The target is an ASCH domain-containing protein with this sequence: MNLQLSLTKKWFEMTKAGIKTEDYRDITPYWFKRLYENKYQLDQKLKSFTQNTMTLGYPSKDDKERILKLEHKGIEIREGNPEWGAEPGKVYFVIKHGKIL

The starting design is a 93-residue minibinder: QEEDIEAALAIYDIFIRLAIKLLRKQGLDGQWDKTFDRALSSVDEDKFNWDALDRFYEQLAKRVKGRPELDARVERLREQFREFKDEIRELLR

Backbone model:
């Protein structure tokens, strides 16, 4: 399964350069439904993602310069890195990515 | 609409589990009082028990009092919870 995320230019370029290794999303019903299986359960079950597709804005499928595909390395609920745009002390859905594919 | 409510209940549980995680990191995960038990039970009843969870975070703040870094973390988590609570109340209006 593929997870697609839109990034601003700064974060897209840092991700492409291998500097930024994770992305942050607010803990909201929208993002919960994007990341977890459809139903509420005591043991919330993540969707089985294998790949992250990071885009700069909303490019057409043919605009390869604005599309970056990476390994999916899981999701955690924790504080993020302030150098990568996280507010200090705030917890997020933390989306991790690995190698560029 | 129903999927949004289910997601909101799951996030409510996430905020409970984040609070438990903070207690465990500090070795303060001893016995829970009735307020904490009520907050946990609301997850199983498909209901929001906002008052119980508010009281739980108040007690957590008291238990970490005098540790500035922990005070800041607890206060930030309470702020996130309040924002979430307000968002859900609007959704359910």

The site on the target has a hydrophobic patch formed by I27, P29, F32, I77, V91 and F93. It is flanked by a largely polar loop, N38 to Q44, and by the charged residues E79, E87 and K90. The binder meets this surface mainly with helices 1 and 4.

All structures and binding outcomes here are computational predictions, not measured results. Each round makes one or more replacements in the template, the best binder so far.

What happens when A7T puts a threonine into helix 1?

Result: The design scores below the template, and A7 stays. Alanine and threonine both lie against the target's P29, F32 and K33. The branched, more polar side chain may fit less comfortably in this version of the binder, but contacts are gained elsewhere, including a hydrogen bond from binder E3 to target N38, so the contacts alone do not explain the drop.

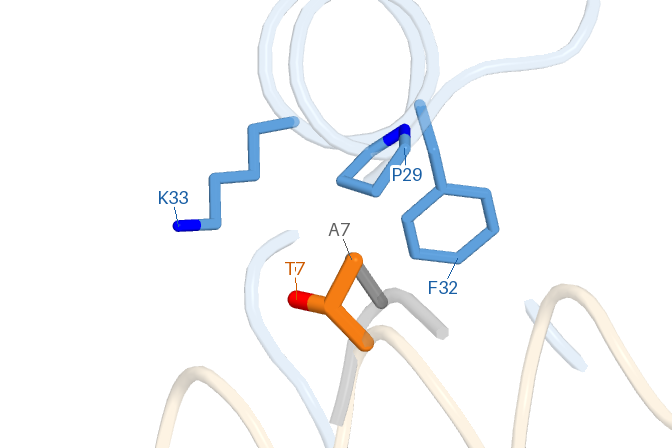
A7T beside target P29, F32 and K33, with the old side chain gray, the new one orange and the target's residues blue. These views use one predicted model apiece and draw its polar contacts as dashes; the discussion ignores those that don't recur across predictions.

What does A10G do, one turn further along the helix?

Result: The modelled interface improves, and G10 joins the template. Alanine rests against target F32 and Y40, whereas glycine only grazes F32 and K39. Glycine usually costs a helix some stability, so this is surprising. Perhaps removing the methyl group lets the surrounding helix settle better against the target.

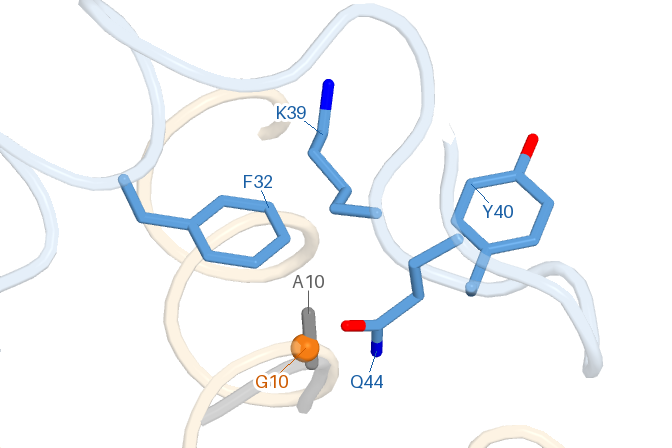
A10G with target F32, K39, Y40 and Q44.

Turning to helix 4, how does R76W fare?

Result: Predicted affinity decreases sharply, and the template keeps R76. Arginine forms a salt bridge with target E87 and lies along G89 and K90, despite the lysine's like charge. With tryptophan, the binder cannot be placed reliably on the target, so there are no new contacts to read. Losing the charge pair and adding a rigid, bulky ring are both plausible causes.

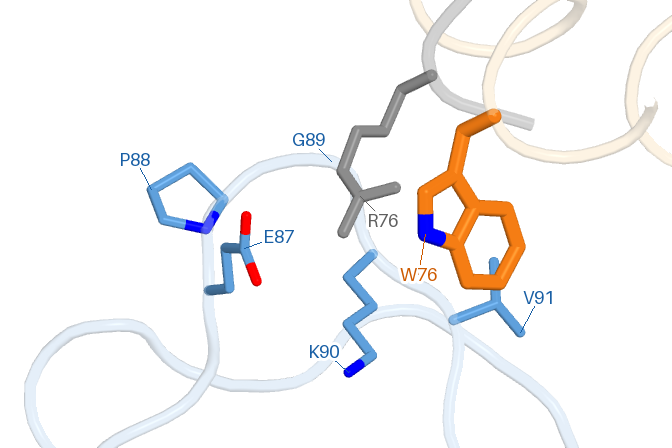
R76W beside the target loop from E87 to V91.

What follows when L9R trades a hydrophobic side chain on helix 1 for a charged one?

Result: The modelled interaction gets stronger, so R9 is carried forward. L9 touches target Y40 in the starting design but has no consistent partner in the current template, and arginine only brushes target Q44. So faint a contact explains little, although a charged residue may suit this edge of the interface better than leucine.

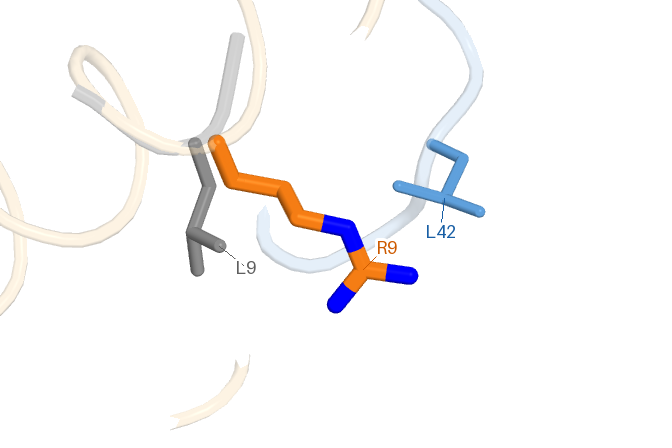
L9R near target L42.

And if D13K reverses a charge on the same helix?

Result: This design scores above the template and replaces it. Aspartate hydrogen-bonds to target Q44, while lysine bonds to the backbone of target L42. Lysine is longer and can donate a hydrogen bond to a backbone carbonyl, which may make it a better match for this loop.

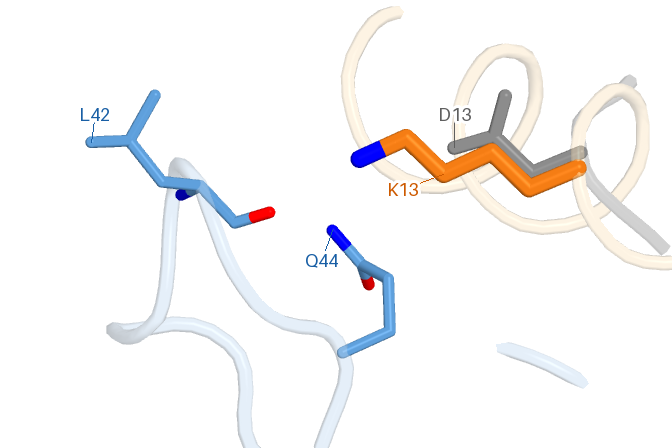
D13K with target L42 and Q44.

How does the pair I5R/F84N behave, with one replacement in helix 1 and the other in helix 4?

Result: Predicted affinity increases, and both are kept. Position 5 has no lasting target contact before or after. F84 has none either, but N84 hydrogen-bonds to the backbone of target I27 and sits against T28. Elsewhere, binder I14 and F15 gain target I27 and binder E3 gains K33, while binder A7 loses F32 and binder E87 loses T28. The new hydrogen bond is an appealing explanation, but this round cannot separate the two replacements.

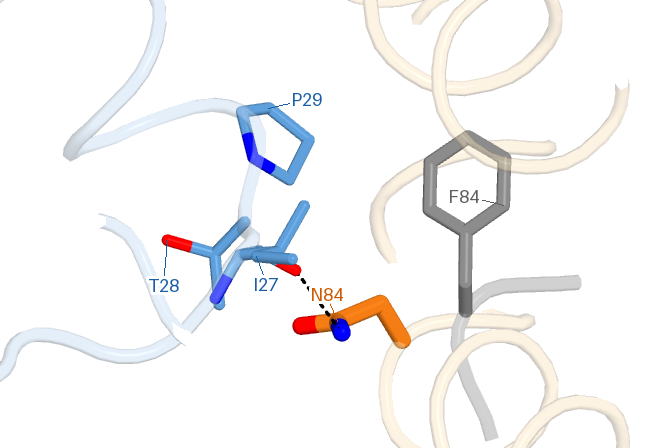
F84N with target I27, T28 and P29.

What comes of I11A/L77I, which shortens one side chain and reshapes another?

Result: The modelled interface deteriorates, and neither is adopted. On helix 1, I11 spans target I27, T28 and P29, but alanine reaches only P29. On helix 4, L77 leans on target V91, which isoleucine scarcely reaches. Both replacements thin the hydrophobic contact, and either could account for the loss.

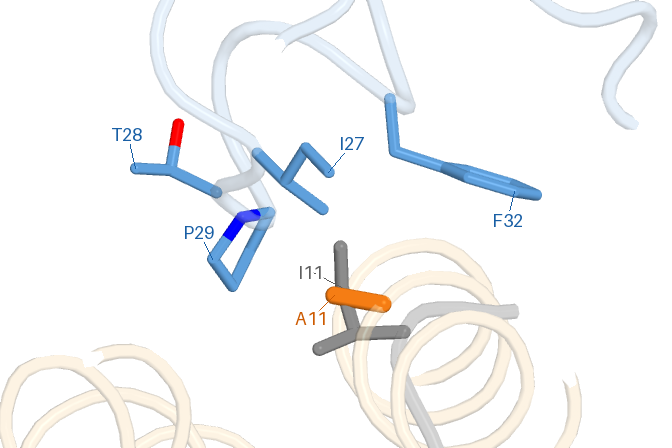
I11A with target I27, T28, P29 and F32.

What about I11L/K13Y, both on helix 1?

Result: The design scores about level with the template, which stays as it is. Leucine keeps isoleucine's contacts with target I27, T28 and P29 and adds F32. K13 lies against target Q44 in this template, and tyrosine touches both L42 and Q44. Touching more of the target does not necessarily improve a prediction.

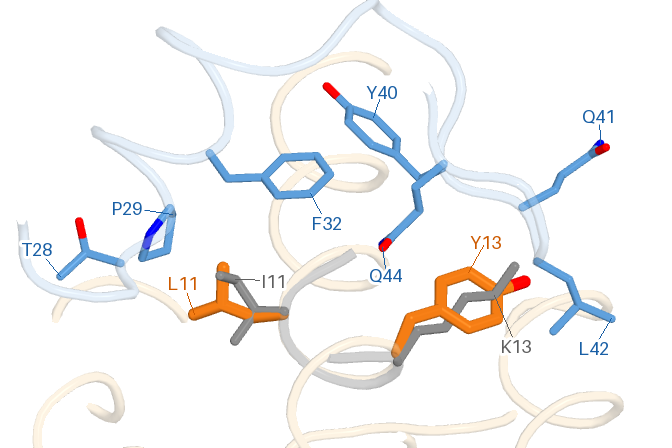
I11L/K13Y with target T28, P29, F32, Y40, Q41, L42 and Q44.

Does R73K, an exchange of basic residues on helix 4, make a difference?

Result: Predicted affinity is essentially unchanged, and R73 remains. Both side chains form a salt bridge with target E79, which suggests that the positive charge matters more here than the shape of the group carrying it.

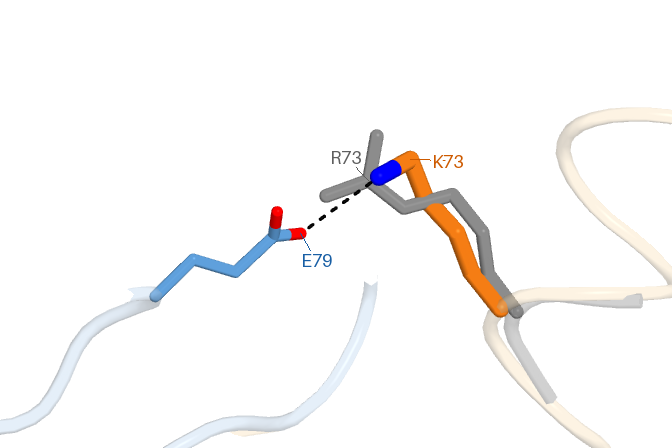
R73K with target E79.

What happens when Q80F puts an aromatic ring in place of an amide on helix 4?

Result: The modelled interaction gets weaker, so Q80 is retained. Glutamine lies against target K90 and hydrogen-bonds to the backbone of V91. Phenylalanine touches target I27, K90 and V91 but cannot make that bond, and binder F15 loses its contact with I27. The added nonpolar surface apparently fails to repay these losses.

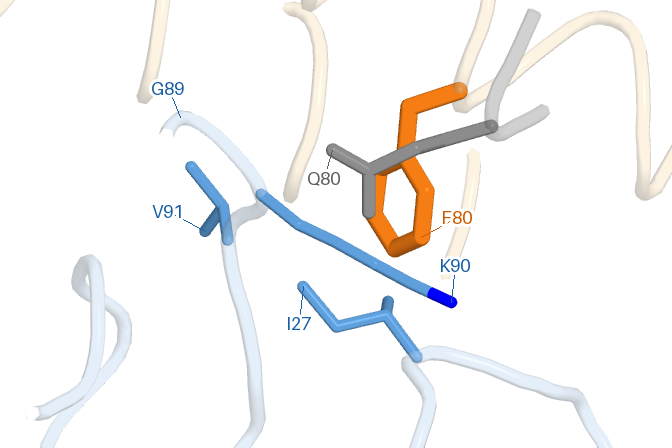
Q80F with target I27, G89, K90 and V91.

How does the design respond when E83L removes a negative charge from helix 4?

Result: It scores below the template and is set aside. Glutamate makes only glancing contact with target K90, and leucine has no regular target partner, although binder A7 regains F32. Opposite charges attract without close contact, so the loss may reflect a missing pull toward K90, or the cost of an exposed leucine.

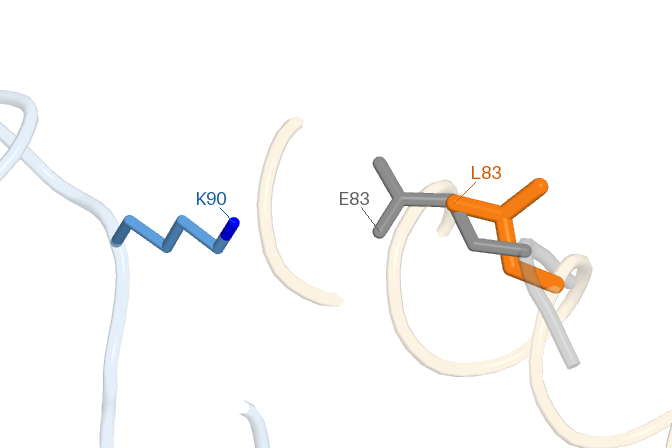
E83L near target K90.

What does I11L do by itself?

Result: The modelled interface is about as good as before, and I11 stays. Leucine holds target T28 and P29 but exchanges I27 for F32. Other contacts shift in both directions: binder A7 gains target F32, for example, while binder I14 loses I27 and L77 loses V91. Position 11 seems to accept either isomer, which also suggests that K13Y has little effect in the earlier pair.

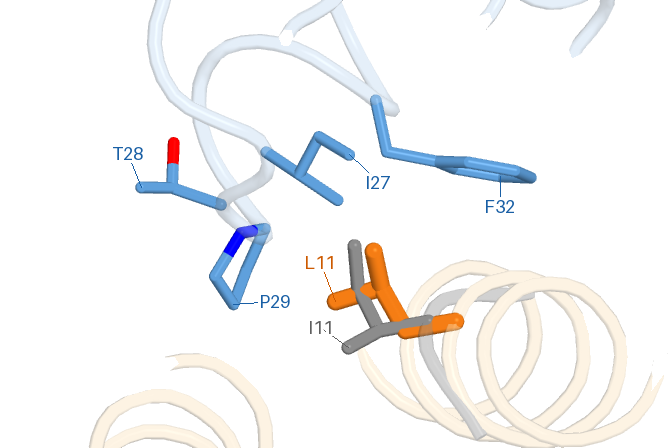
I11L with target I27, T28, P29 and F32.

Where does the triple replacement E6S/I11V/N84F lead?

Result: Predicted affinity decreases, and all three are dropped. On helix 1, E6 lies against target N38 and Q41, whereas serine hydrogen-bonds to N38. Valine keeps the contacts of I11 and adds target F32. Phenylalanine at 84 touches target P29 but gives up T28 and the bond to the I27 backbone, and binder E3, L77 and E87 also lose contacts. The missing backbone bond is a reasonable suspect, though no single replacement can be blamed.

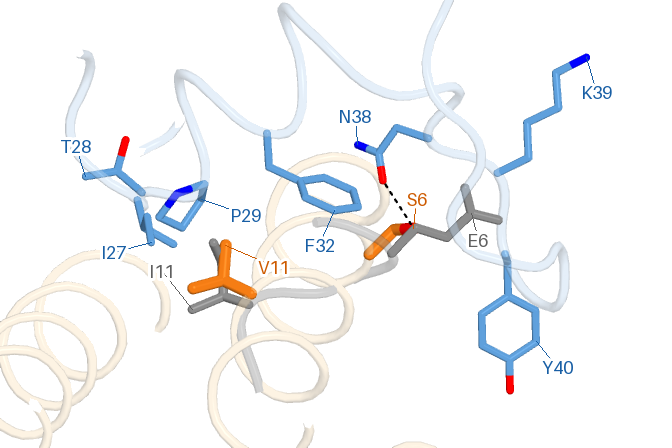
E6S/I11V with target I27, T28, P29, F32, N38, K39 and Y40.

What if R76K changes the side chain at 76 while keeping its charge?

Result: The modelled interaction weakens, and arginine stays. Lysine preserves both the salt bridge with target E87 and the contact with K90, so the contacts offer no clear reason. Arginine's longer reach and broad guanidinium group may give better geometry, something neither lysine nor tryptophan supplies.

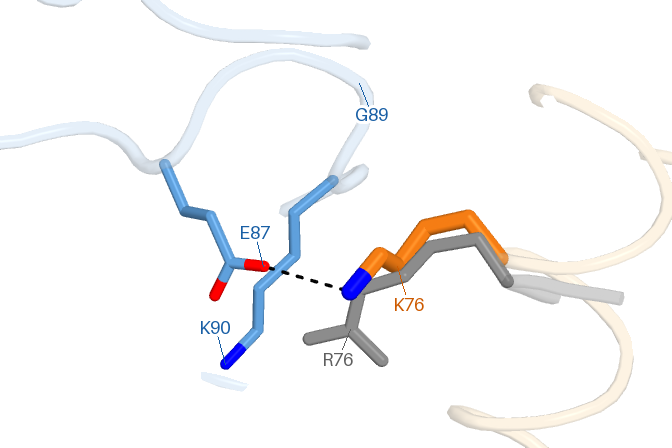
R76K with target E87, G89 and K90.

How does L18F, a larger hydrophobic residue on helix 1, compare?

Result: It scores below the template, leaving L18 in place. Both side chains meet target I77 and V91, and binder A7 gains F32, so no lost contact accounts for the decline. The flat, bulky ring may simply fit this spot less well than leucine.

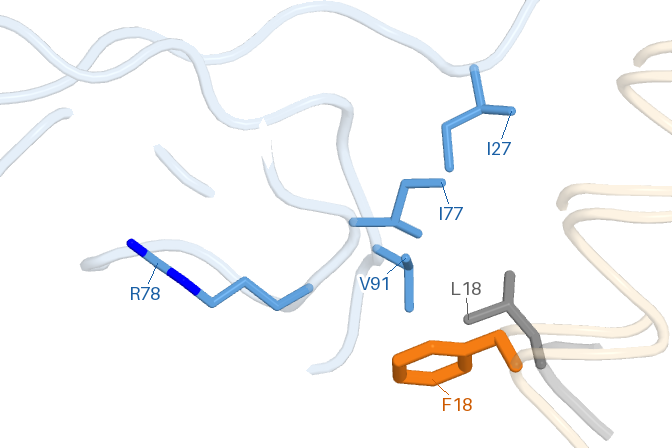
L18F with target I27, I77, R78 and V91.

What is the effect of E6D/E87I, on the binder's helices 1 and 4?

Result: Predicted affinity holds roughly steady, and the template is unchanged. Aspartate trades glutamate's contacts with target N38 and Q41 for contact with K39 and a hydrogen bond to its backbone. Isoleucine at binder position 87 touches target P29, just as glutamate does. Binder A7 gains target F32 while binder E3 loses K33, so the changes may be small or may offset each other.

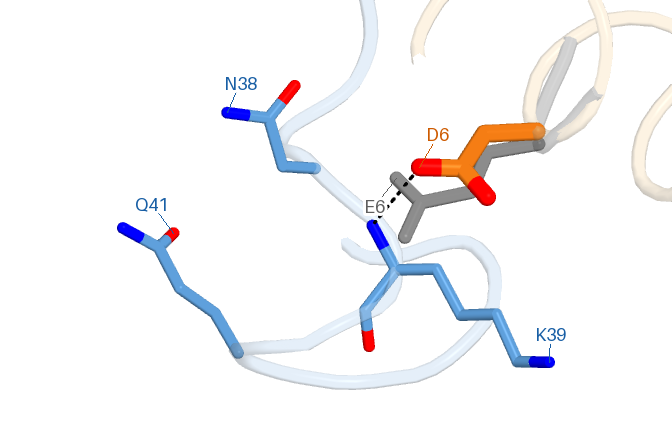
E6D with target N38, K39 and Q41.

What happens when N84L swaps an amide for a nonpolar side chain of similar size?

Result: The modelled interface deteriorates, so N84 is kept. Leucine touches target I27 and T28 but cannot hydrogen-bond to the I27 backbone. Binder F15 also loses target I27, and binder E87 loses P29. This single replacement shows the predictions preferring asparagine, and together with both comparisons against phenylalanine it points to the backbone bond as the likely reason.

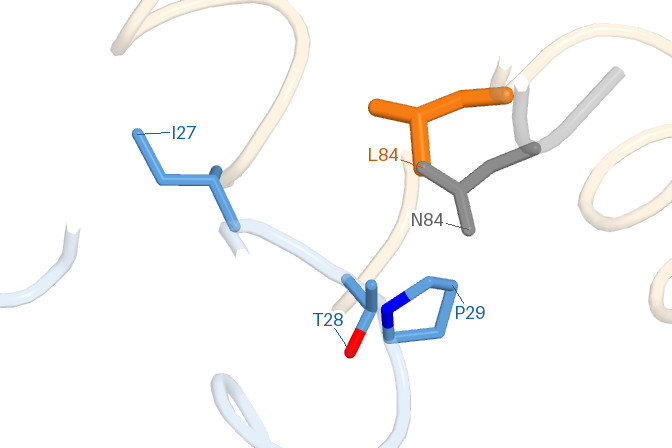
N84L with target I27, T28 and P29.

How does E6R/A7T/F48A fare, with two replacements on helix 1 and one in a binder loop?

Result: The modelled interaction gets stronger, and all three enter the template. Where E6 rests against target N38 and Q41, arginine lies along N38 and K39 and hydrogen-bonds to both the side chain and the backbone of N38. T7 keeps alanine's contacts with target P29 and K33, adds F32 and also bonds to N38. Binder E3 loses target K33 but bonds to N38 through its own backbone. Position 48 has no persistent target contact in either form.

A7T alone scores below the starting design, and there threonine makes no bond to N38. Its value may therefore depend on its neighbors, or the other replacements may outweigh its cost. The network around N38 is a plausible source of the gain, but the credit belongs to the set.

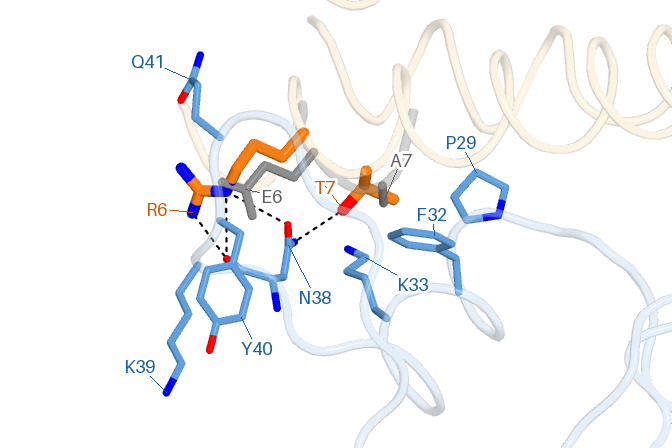
E6R/A7T with target P29, F32, K33 and the loop from N38 to Q41.

This template is the best design overall. It carries I5R/E6R/A7T/L9R/A10G/D13K/F48A/F84N, scores far above the starting design and has a confidently predicted interface.

Its sequence is: QEEDRRTARGIYKIFIRLAIKLLRKQGLDGQWDKTFDRALSSVDEDKANWDALDRFYEQLAKRVKGRPELDARVERLREQFRENKDEIRELLR

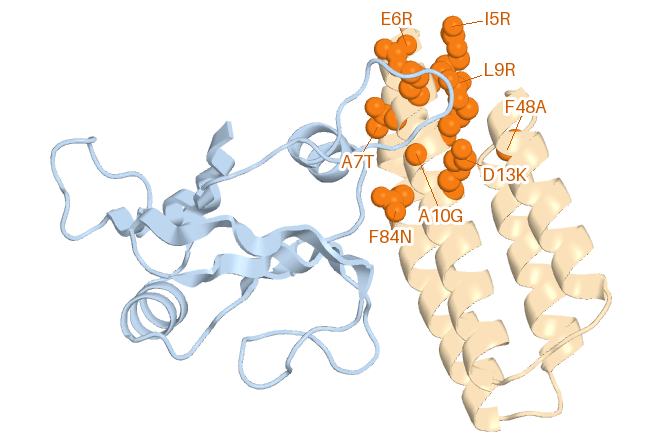
The whole final complex, with the target pale blue, the binder pale orange and the side chains that differ from the start as orange spheres.

So what does this target want from a binder? Over its hydrophobic patch, the predictions favor medium-sized aliphatic side chains: isoleucine or leucine at binder position 11, and leucine at 18 against target I77 and V91. Binder I14, F15 and L77 complete this surface, though none is tested alone.

Around the patch, they favor side chains that hydrogen-bond to the target's backbone: binder Q80 to V91, N84 to I27 and K13 to L42, although tyrosine also seems tolerated at 13. Along the target loop from N38 to Q44, they prefer glycine at binder position 10, arginine at 9, and R6 with T7 as tested alongside A48. The target's acidic residues call for positive partners, with arginine at binder position 76 for E87 and either arginine or lysine at 73 for E79.

The predictions argue against the aromatic replacements tried at binder positions 18, 76 and 80, against leucine at 83 or 84, and against thinning the hydrophobic contact with I11A/L77I. Where a polar side chain already has a partner on this target, they generally favor keeping that partnership over adding nonpolar bulk.